Engineer: The target is the HicB-like antitoxin of toxin-antitoxin system domain-containing protein, possibly just one domain of it. How does the starting nanobody sit on it?

Target: MIRTYQYYAIFNFAEDGINVTFPDLPGCITCGDSVDEALLMAKEALELFLDGEPVEDIPPPQWLMPELLNLKDKAYLIEASITYY

Starting nanobody: EVQLVESGGGLVQPGGSLRLSCAASGVTVSTVDIGWFRQAPGKGREFVATHLPHKGGWRTNYADSVKGRFTISRDNAGNSVYLQMNSLRAEDTAVYYCLFIDRRSDGGRRARYYWGQGTQVTVSS

Predicted starting complex, target first:
């Protein structure tokens, strides 16, 4: 069975790359050198984070765009699909 | 059984320094991704510093609010991770947590996430 999850990620554009965090999923983190790479890394990090958790422990996705506190931050909606056997 | 134990927190004056330690057992520090997070009262847990794999090596990342003041490091021989915190400010007051992510995992198909219990840092006059 495949379940699909969507969470917003915050992309922080630093001088040395892009830092990726998920406000609703503490510890789900990654980085990339470009937006395209960071999007791929974000999807992989989200999949890895969720695949390791029992379904009942996964926080529900929030549909509200997170408030951006830094000038160089942008929010992206990231989708992951997890297969359960 | 994997256990992470933070220590080194305490009360310090603004401008002071602290060194947080995260001692690990049941997992080898050299093989995991590491990070430090913090949570102030009434707020969510926020990223502070991480050491994540990137392009065949490791990339050190810092939150903008701590860059230049905090340094993450590993001690493979002591199986520990550190956060050196300098030039501390009142807004650094929080419970600090270490995180290990064991991604050696394609033998296991998924990562394991290990959090410590937290150590309180209070920066106050």
């Amino acid at each position: 069975m495949i379940r699909t999850y969507q969470y917003y990620a915050i992309f922080n554009f630093a001088e040395d790359g892009i830092n990726v965090t998920f406000p609703d999923l503490p510890g789900c983190i990654t980085c990339g050198d470009s937006v395209d790479e960071a999007l791929l890394m974000a999807k992989e990090a989200l999949e890895l984070f969720l695949d390791g958790e029992p379904v009942e422990d996964i926080p529900p996705p929030q549909w509200l765009m997170p408030e951006l506190l830094n000038l160089k931050d942008k929010a992206y909606l990231i989708e992951a699909s997890i297969t359960y056997y | 059984e994997v256990q992470l134990v933070e220590s080194g927190g305490g009360l310090v004056q603004p401008g002071g320094s602290l060194r947080l330690s995260c001692a690990a057992s049941g997992v080898t520090v050299s093989t995991v991704d590491i990070g430090w997070f913090r949570q102030a009262p009434g707020k969510g847990r926020e990223f502070v510093a991480t050491h994540l794999p990137h392009k065949g090596g490791w990339r050190t990342n810092y939150a903008d609010s701590v860059k230049g003041r905090f340094t993450i490091s590993r001690d493979n021989a002591g199986n520990s991770v550190y956060l050196q915190m300098n030039s501390l400010r009142a807004e650094d007051t929080a419970v600090y947590y270490c995180l290990f992510i064991d991604r050696r995992s394609d033998g296991g198909r998924r990562a394991r996430y290990y959090w410590g219990q937290g150590t309180q840092v209070t920066v106050s006059s």

Analyst: Numbering sequentially along each chain, the binder's CDR2 lies against the target's strand residues Ile29 to Cys31, with salt bridges to Asp16 and Asp33. CDR3 reaches the target's helical Leu48 and Phe49, while the framework covers its Pro26 and Gly27. All structures and binding effects here are computed from a modelled interface, not measured.

Engineer: The binder's Arg59 forms a salt bridge and a backbone hydrogen bond with target Asp16 and rests against Cys31. What does Arg59Asn do?

Analyst: Predicted affinity decreases, and no reliable pose emerges. A short, polar side chain may fail to cover that patch.

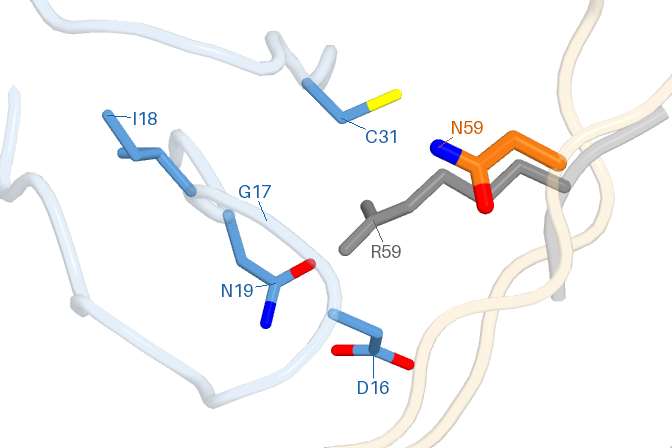
Arg59Asn near target Asp16 and Cys31, with the old side chain gray, the new one orange and target residues blue. Throughout, dashed lines are the polar contacts of just the one model drawn; the text goes by what most predictions agree on, which may be fewer bonds.

Engineer: What about His54Gly/Tyr113Trp? In CDR2, His54 grazes target Cys31 to Asp33 and Glu37; in CDR3, Tyr113 lies against target Phe49.

Analyst: This variant ranks lower. Its placement is uncertain, and the two effects cannot be separated.

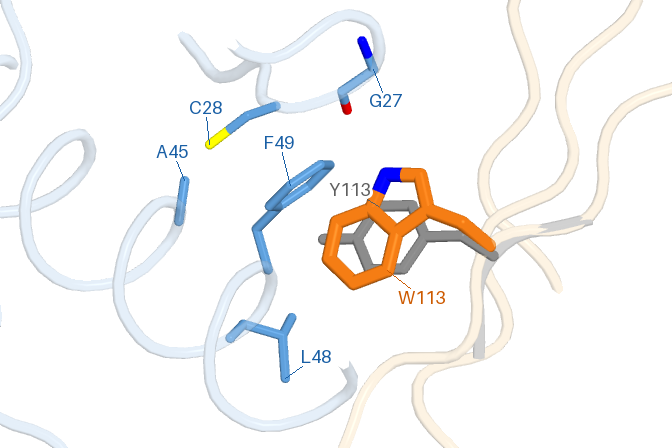
Tyr113Trp near target Gly27, Leu48 and Phe49.

Engineer: Leu52 contacts the target's Ile29 and Thr30, and Leu99 its Gly27. How does Leu52Val/Leu99Phe fare?

Analyst: It is expected to be a much weaker binder, with no dependable pose. Valine might fall short of the strand, or phenylalanine might crowd the backbone at Gly27.

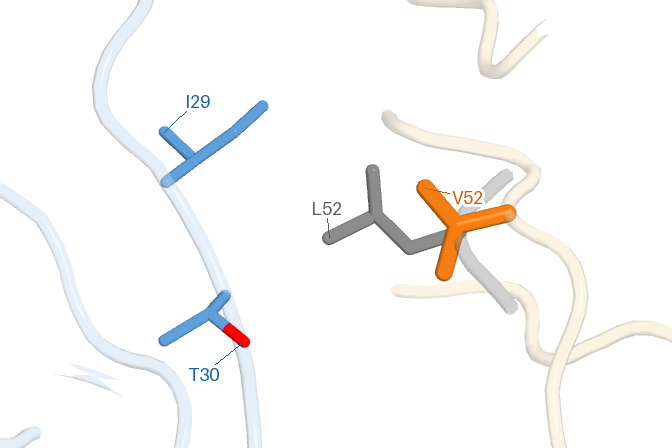
Leu52Val near target Ile29 and Thr30.

Engineer: And Tyr113Met, replacing the ring against target Phe49?

Analyst: That is predicted to weaken binding. The pose is unresolved, but flexible methionine may pack less well than an aromatic ring.

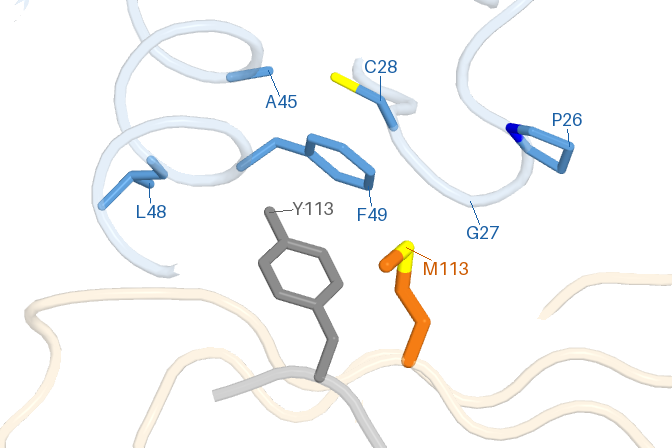
Tyr113Met near target Leu48 and Phe49.

Engineer: What happens with Arg59Thr, at the contact with target Asp16 and Cys31?

Analyst: Predicted affinity decreases sharply, and the binder has no clear placement. Threonine removes the charge and probably offers too little nonpolar surface in return.

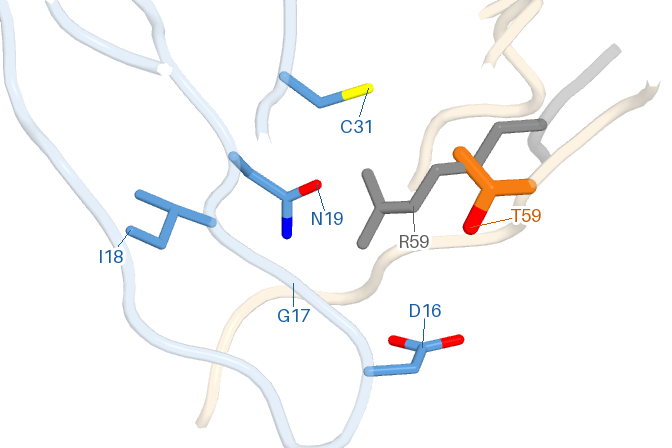
Arg59Thr near target Asp16 and Cys31.

Engineer: Arg59Tyr/Tyr113Met alters the contacts with target Asp16 and Phe49 together. What follows?

Analyst: It ranks far lower, without a trustworthy pose. The drop exceeds that of Tyr113Met alone, suggesting that tyrosine fits position 59 poorly.

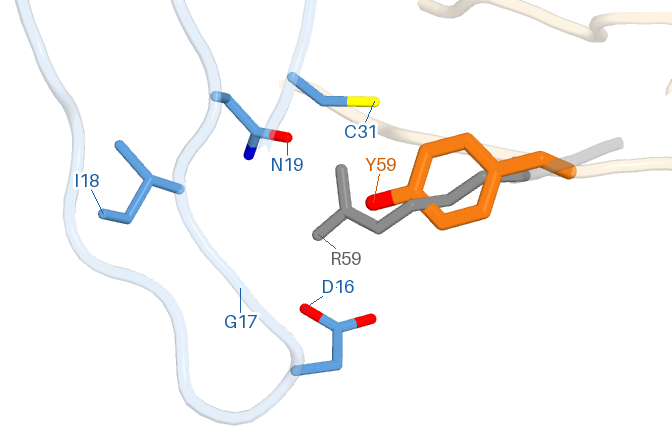
Arg59Tyr near target Asp16 and Cys31.

Engineer: In CDR3, Ile101 brushes target Gly27 and Arg110 leans on Asp51. What of Ile101Leu/Arg110Pro?

Analyst: The pair is computed to be unfavorable and leaves the pose in doubt. Proline could distort the loop, though neither substitution is isolated.

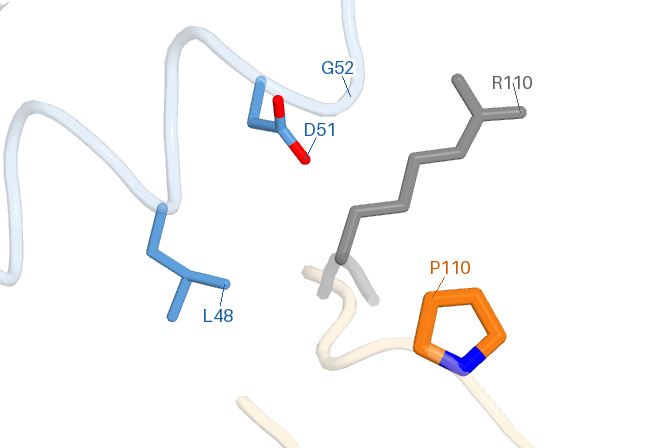
Arg110Pro near target Asp51 and Gly52.

Engineer: How about Arg59Thr/Leu99Tyr, where the old residues meet target Asp16, Cys31 and Gly27?

Analyst: A much weaker binder is expected, with no settled pose. Arg59Thr already gives a large loss alone, so this says little about Leu99Tyr.

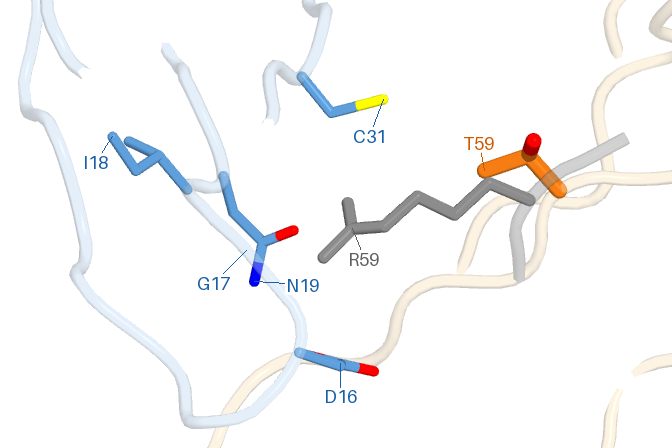
Arg59Thr near target Asp16 and Cys31.

Engineer: His54Arg/Tyr113Phe changes the light touch around target Asp33 and the ring against Phe49. How does it compare?

Analyst: It ranks below the starting design. Lacking a reliable pose, the contacts cannot explain why.

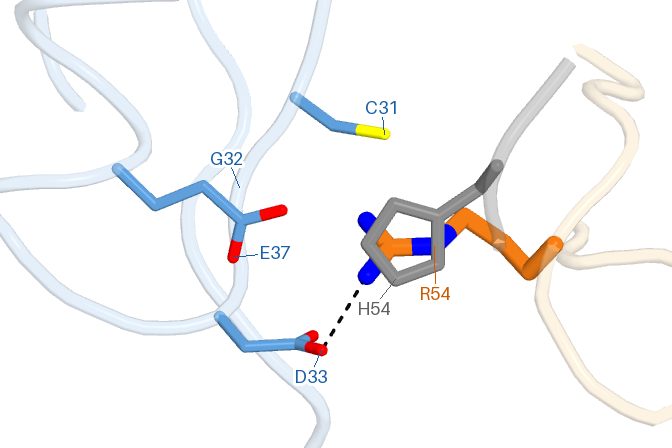
His54Arg near target Asp33 and Glu37.

Engineer: The binder's Arg103 and Ala111 both touch target Leu48. What does Arg103Tyr/Ala111Gly do?

Analyst: It is predicted to weaken binding. The placement is unclear, though packing around Leu48 may suffer.

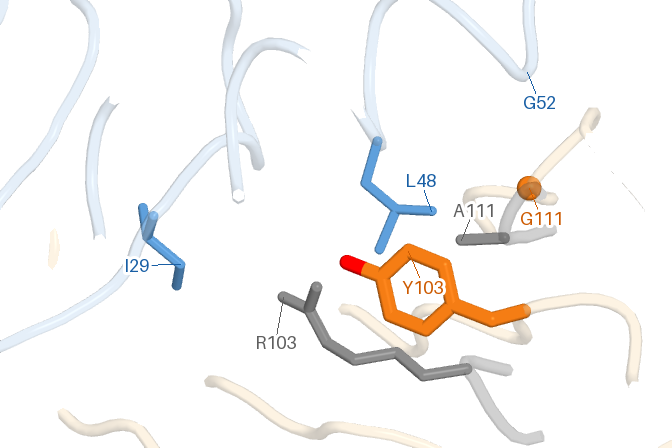
Arg103Tyr/Ala111Gly near target Ile29, Leu48 and Gly52.

Engineer: And Arg59Ile, in place of the salt bridge to target Asp16?

Analyst: Predicted affinity is essentially unchanged, so the starting design remains the current lead. Ile59 packs against target Asp16 and Cys31. Elsewhere, binder Leu52 gains contact with Cys31, while binder Asp64 loses its hydrogen bond to Asn12. The salt bridge thus seems dispensable if suitably shaped nonpolar packing replaces it.

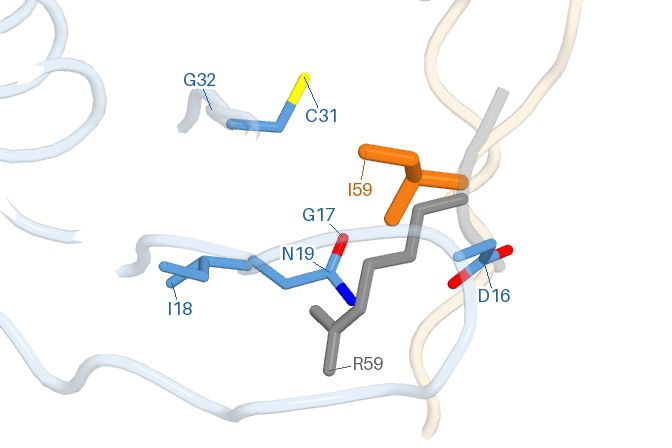
Arg59Ile near target Asp16 and Cys31.

Engineer: What about Arg110Asn/Tyr113Gly, at the contacts with target Asp51 and Phe49?

Analyst: That is computed to be strongly unfavorable, with no credible pose. Removing the ring probably leaves Phe49 uncovered, but Asn110 may contribute too.

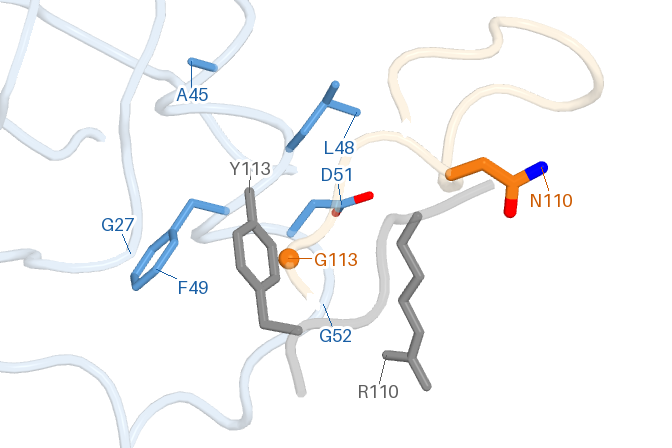
Arg110Asn/Tyr113Gly near target Phe49 and Asp51.

Engineer: Does Ala111Gly alone matter, given the alanine's contact with target Leu48?

Analyst: It ranks about level and is not kept. Gly111 only skims target Gly52. The methyl group appears expendable, which points to Arg103Tyr, or the combination, for the earlier loss.

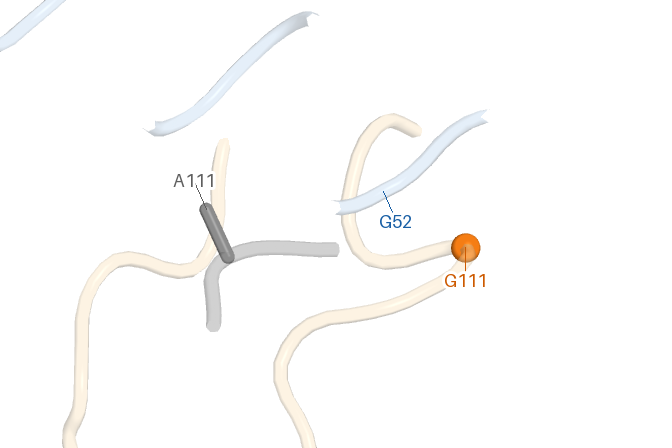
Ala111Gly near target Gly52.

Engineer: In CDR2, Thr50 presses on target Ile29. What comes of Thr50Ser?

Analyst: Predicted affinity increases greatly, and this becomes the current lead. Ser50 hardly touches Ile29. Dropping a methyl group may relieve crowding and let neighboring residues settle, although the contacts alone do not explain so large a gain.

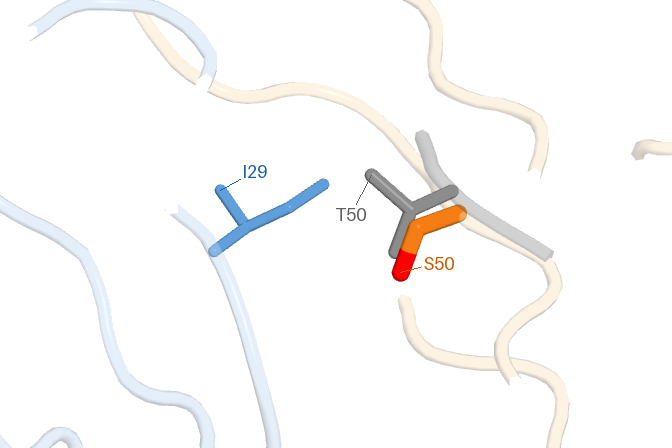
Thr50Ser near target Ile29.

Engineer: In that lead, Ser105 has no consistent target contact, while Arg110 hydrogen-bonds to the backbone of target Asp51 and touches Gly52. What about Ser105Tyr/Arg110Lys?

Analyst: It is expected to be a stronger binder, and both substitutions carry forward. Tyr105 makes no lasting contact either, and Lys110 only brushes Asp51. Binder Tyr113 gains contact with target Gly27, while His54 loses Cys31. CDR3 may sit differently, but the cause is unclear.

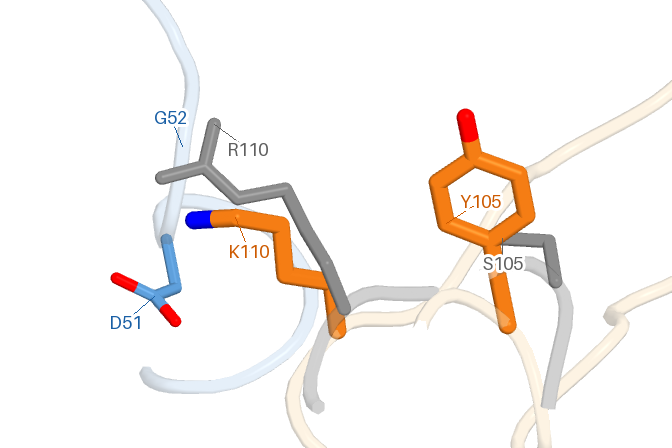
Ser105Tyr/Arg110Lys near target Asp51 and Gly52.

Engineer: His54 now touches target Gly32 and hydrogen-bonds to Asp33, and Tyr113 rests on target Gly27 and Phe49. How does His54Lys/Tyr113Trp do?

Analyst: It is predicted to strengthen binding and becomes the current lead. Lys54 forms a salt bridge with target Asp33, while binder Lys55 gives up that bridge and makes a backbone hydrogen bond with Glu37. Binder Lys67 loses a salt bridge to Asp16. Trp113 hydrogen-bonds to the target's Gly27 backbone and packs against Gly27, Leu48 and Phe49, plausibly helped by its broader ring and its NH group. Neither substitution can take sole credit. Tryptophan ranked lower alongside His54Gly in the starting design, so context seems to matter.

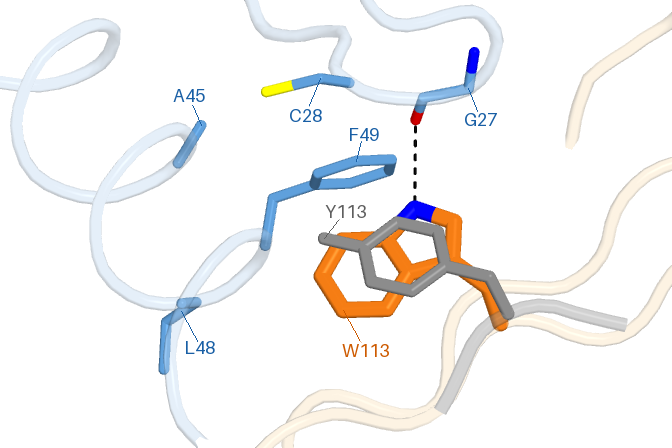
Tyr113Trp near target Gly27, Leu48 and Phe49.

Engineer: Which design is best overall, and what does this target want?

Analyst: The best carries Thr50Ser/His54Lys/Ser105Tyr/Arg110Lys/Tyr113Trp. It ranks far above the start, with a confidently predicted interface.

Final nanobody: EVQLVESGGGLVQPGGSLRLSCAASGVTVSTVDIGWFRQAPGKGREFVASHLPKKGGWRTNYADSVKGRFTISRDNAGNSVYLQMNSLRAEDTAVYYCLFIDRRYDGGRKARWYWGQGTQVTVSS

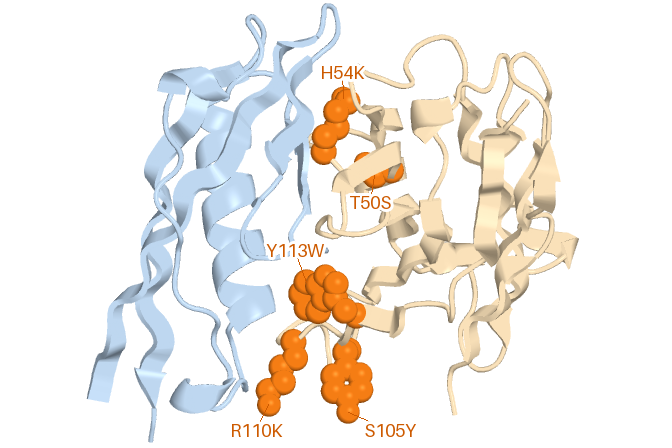
The final complex, with the target pale blue, the binder pale orange and side chains that differ from the start as orange spheres.

Analyst: The predictions favor close nonpolar packing over the target's Pro26, Gly27 and Ile29 to Thr30, supplied by binder Phe37, Leu52, Leu99, Ile101 and Trp115. Beside Ile29, they prefer a small serine at binder position 50, the clearest single gain.

The target's Leu48 and Phe49 appear to want an aromatic at 113, with tryptophan in the best combination. The acidic Asp33 and Asp16 pair with binder Lys54 and Arg59, though isoleucine at 59 does about as well in the starting design. Position 111 tolerates glycine there, and Tyr105 with Lys110 is favored as a pair.

The predictions argue against asparagine or threonine at 59, probably tyrosine there too, and methionine at 113. Aromatics at 99, valine at 52, proline at 110 and glycine at 113 are also suspect, but each appears only alongside another substitution.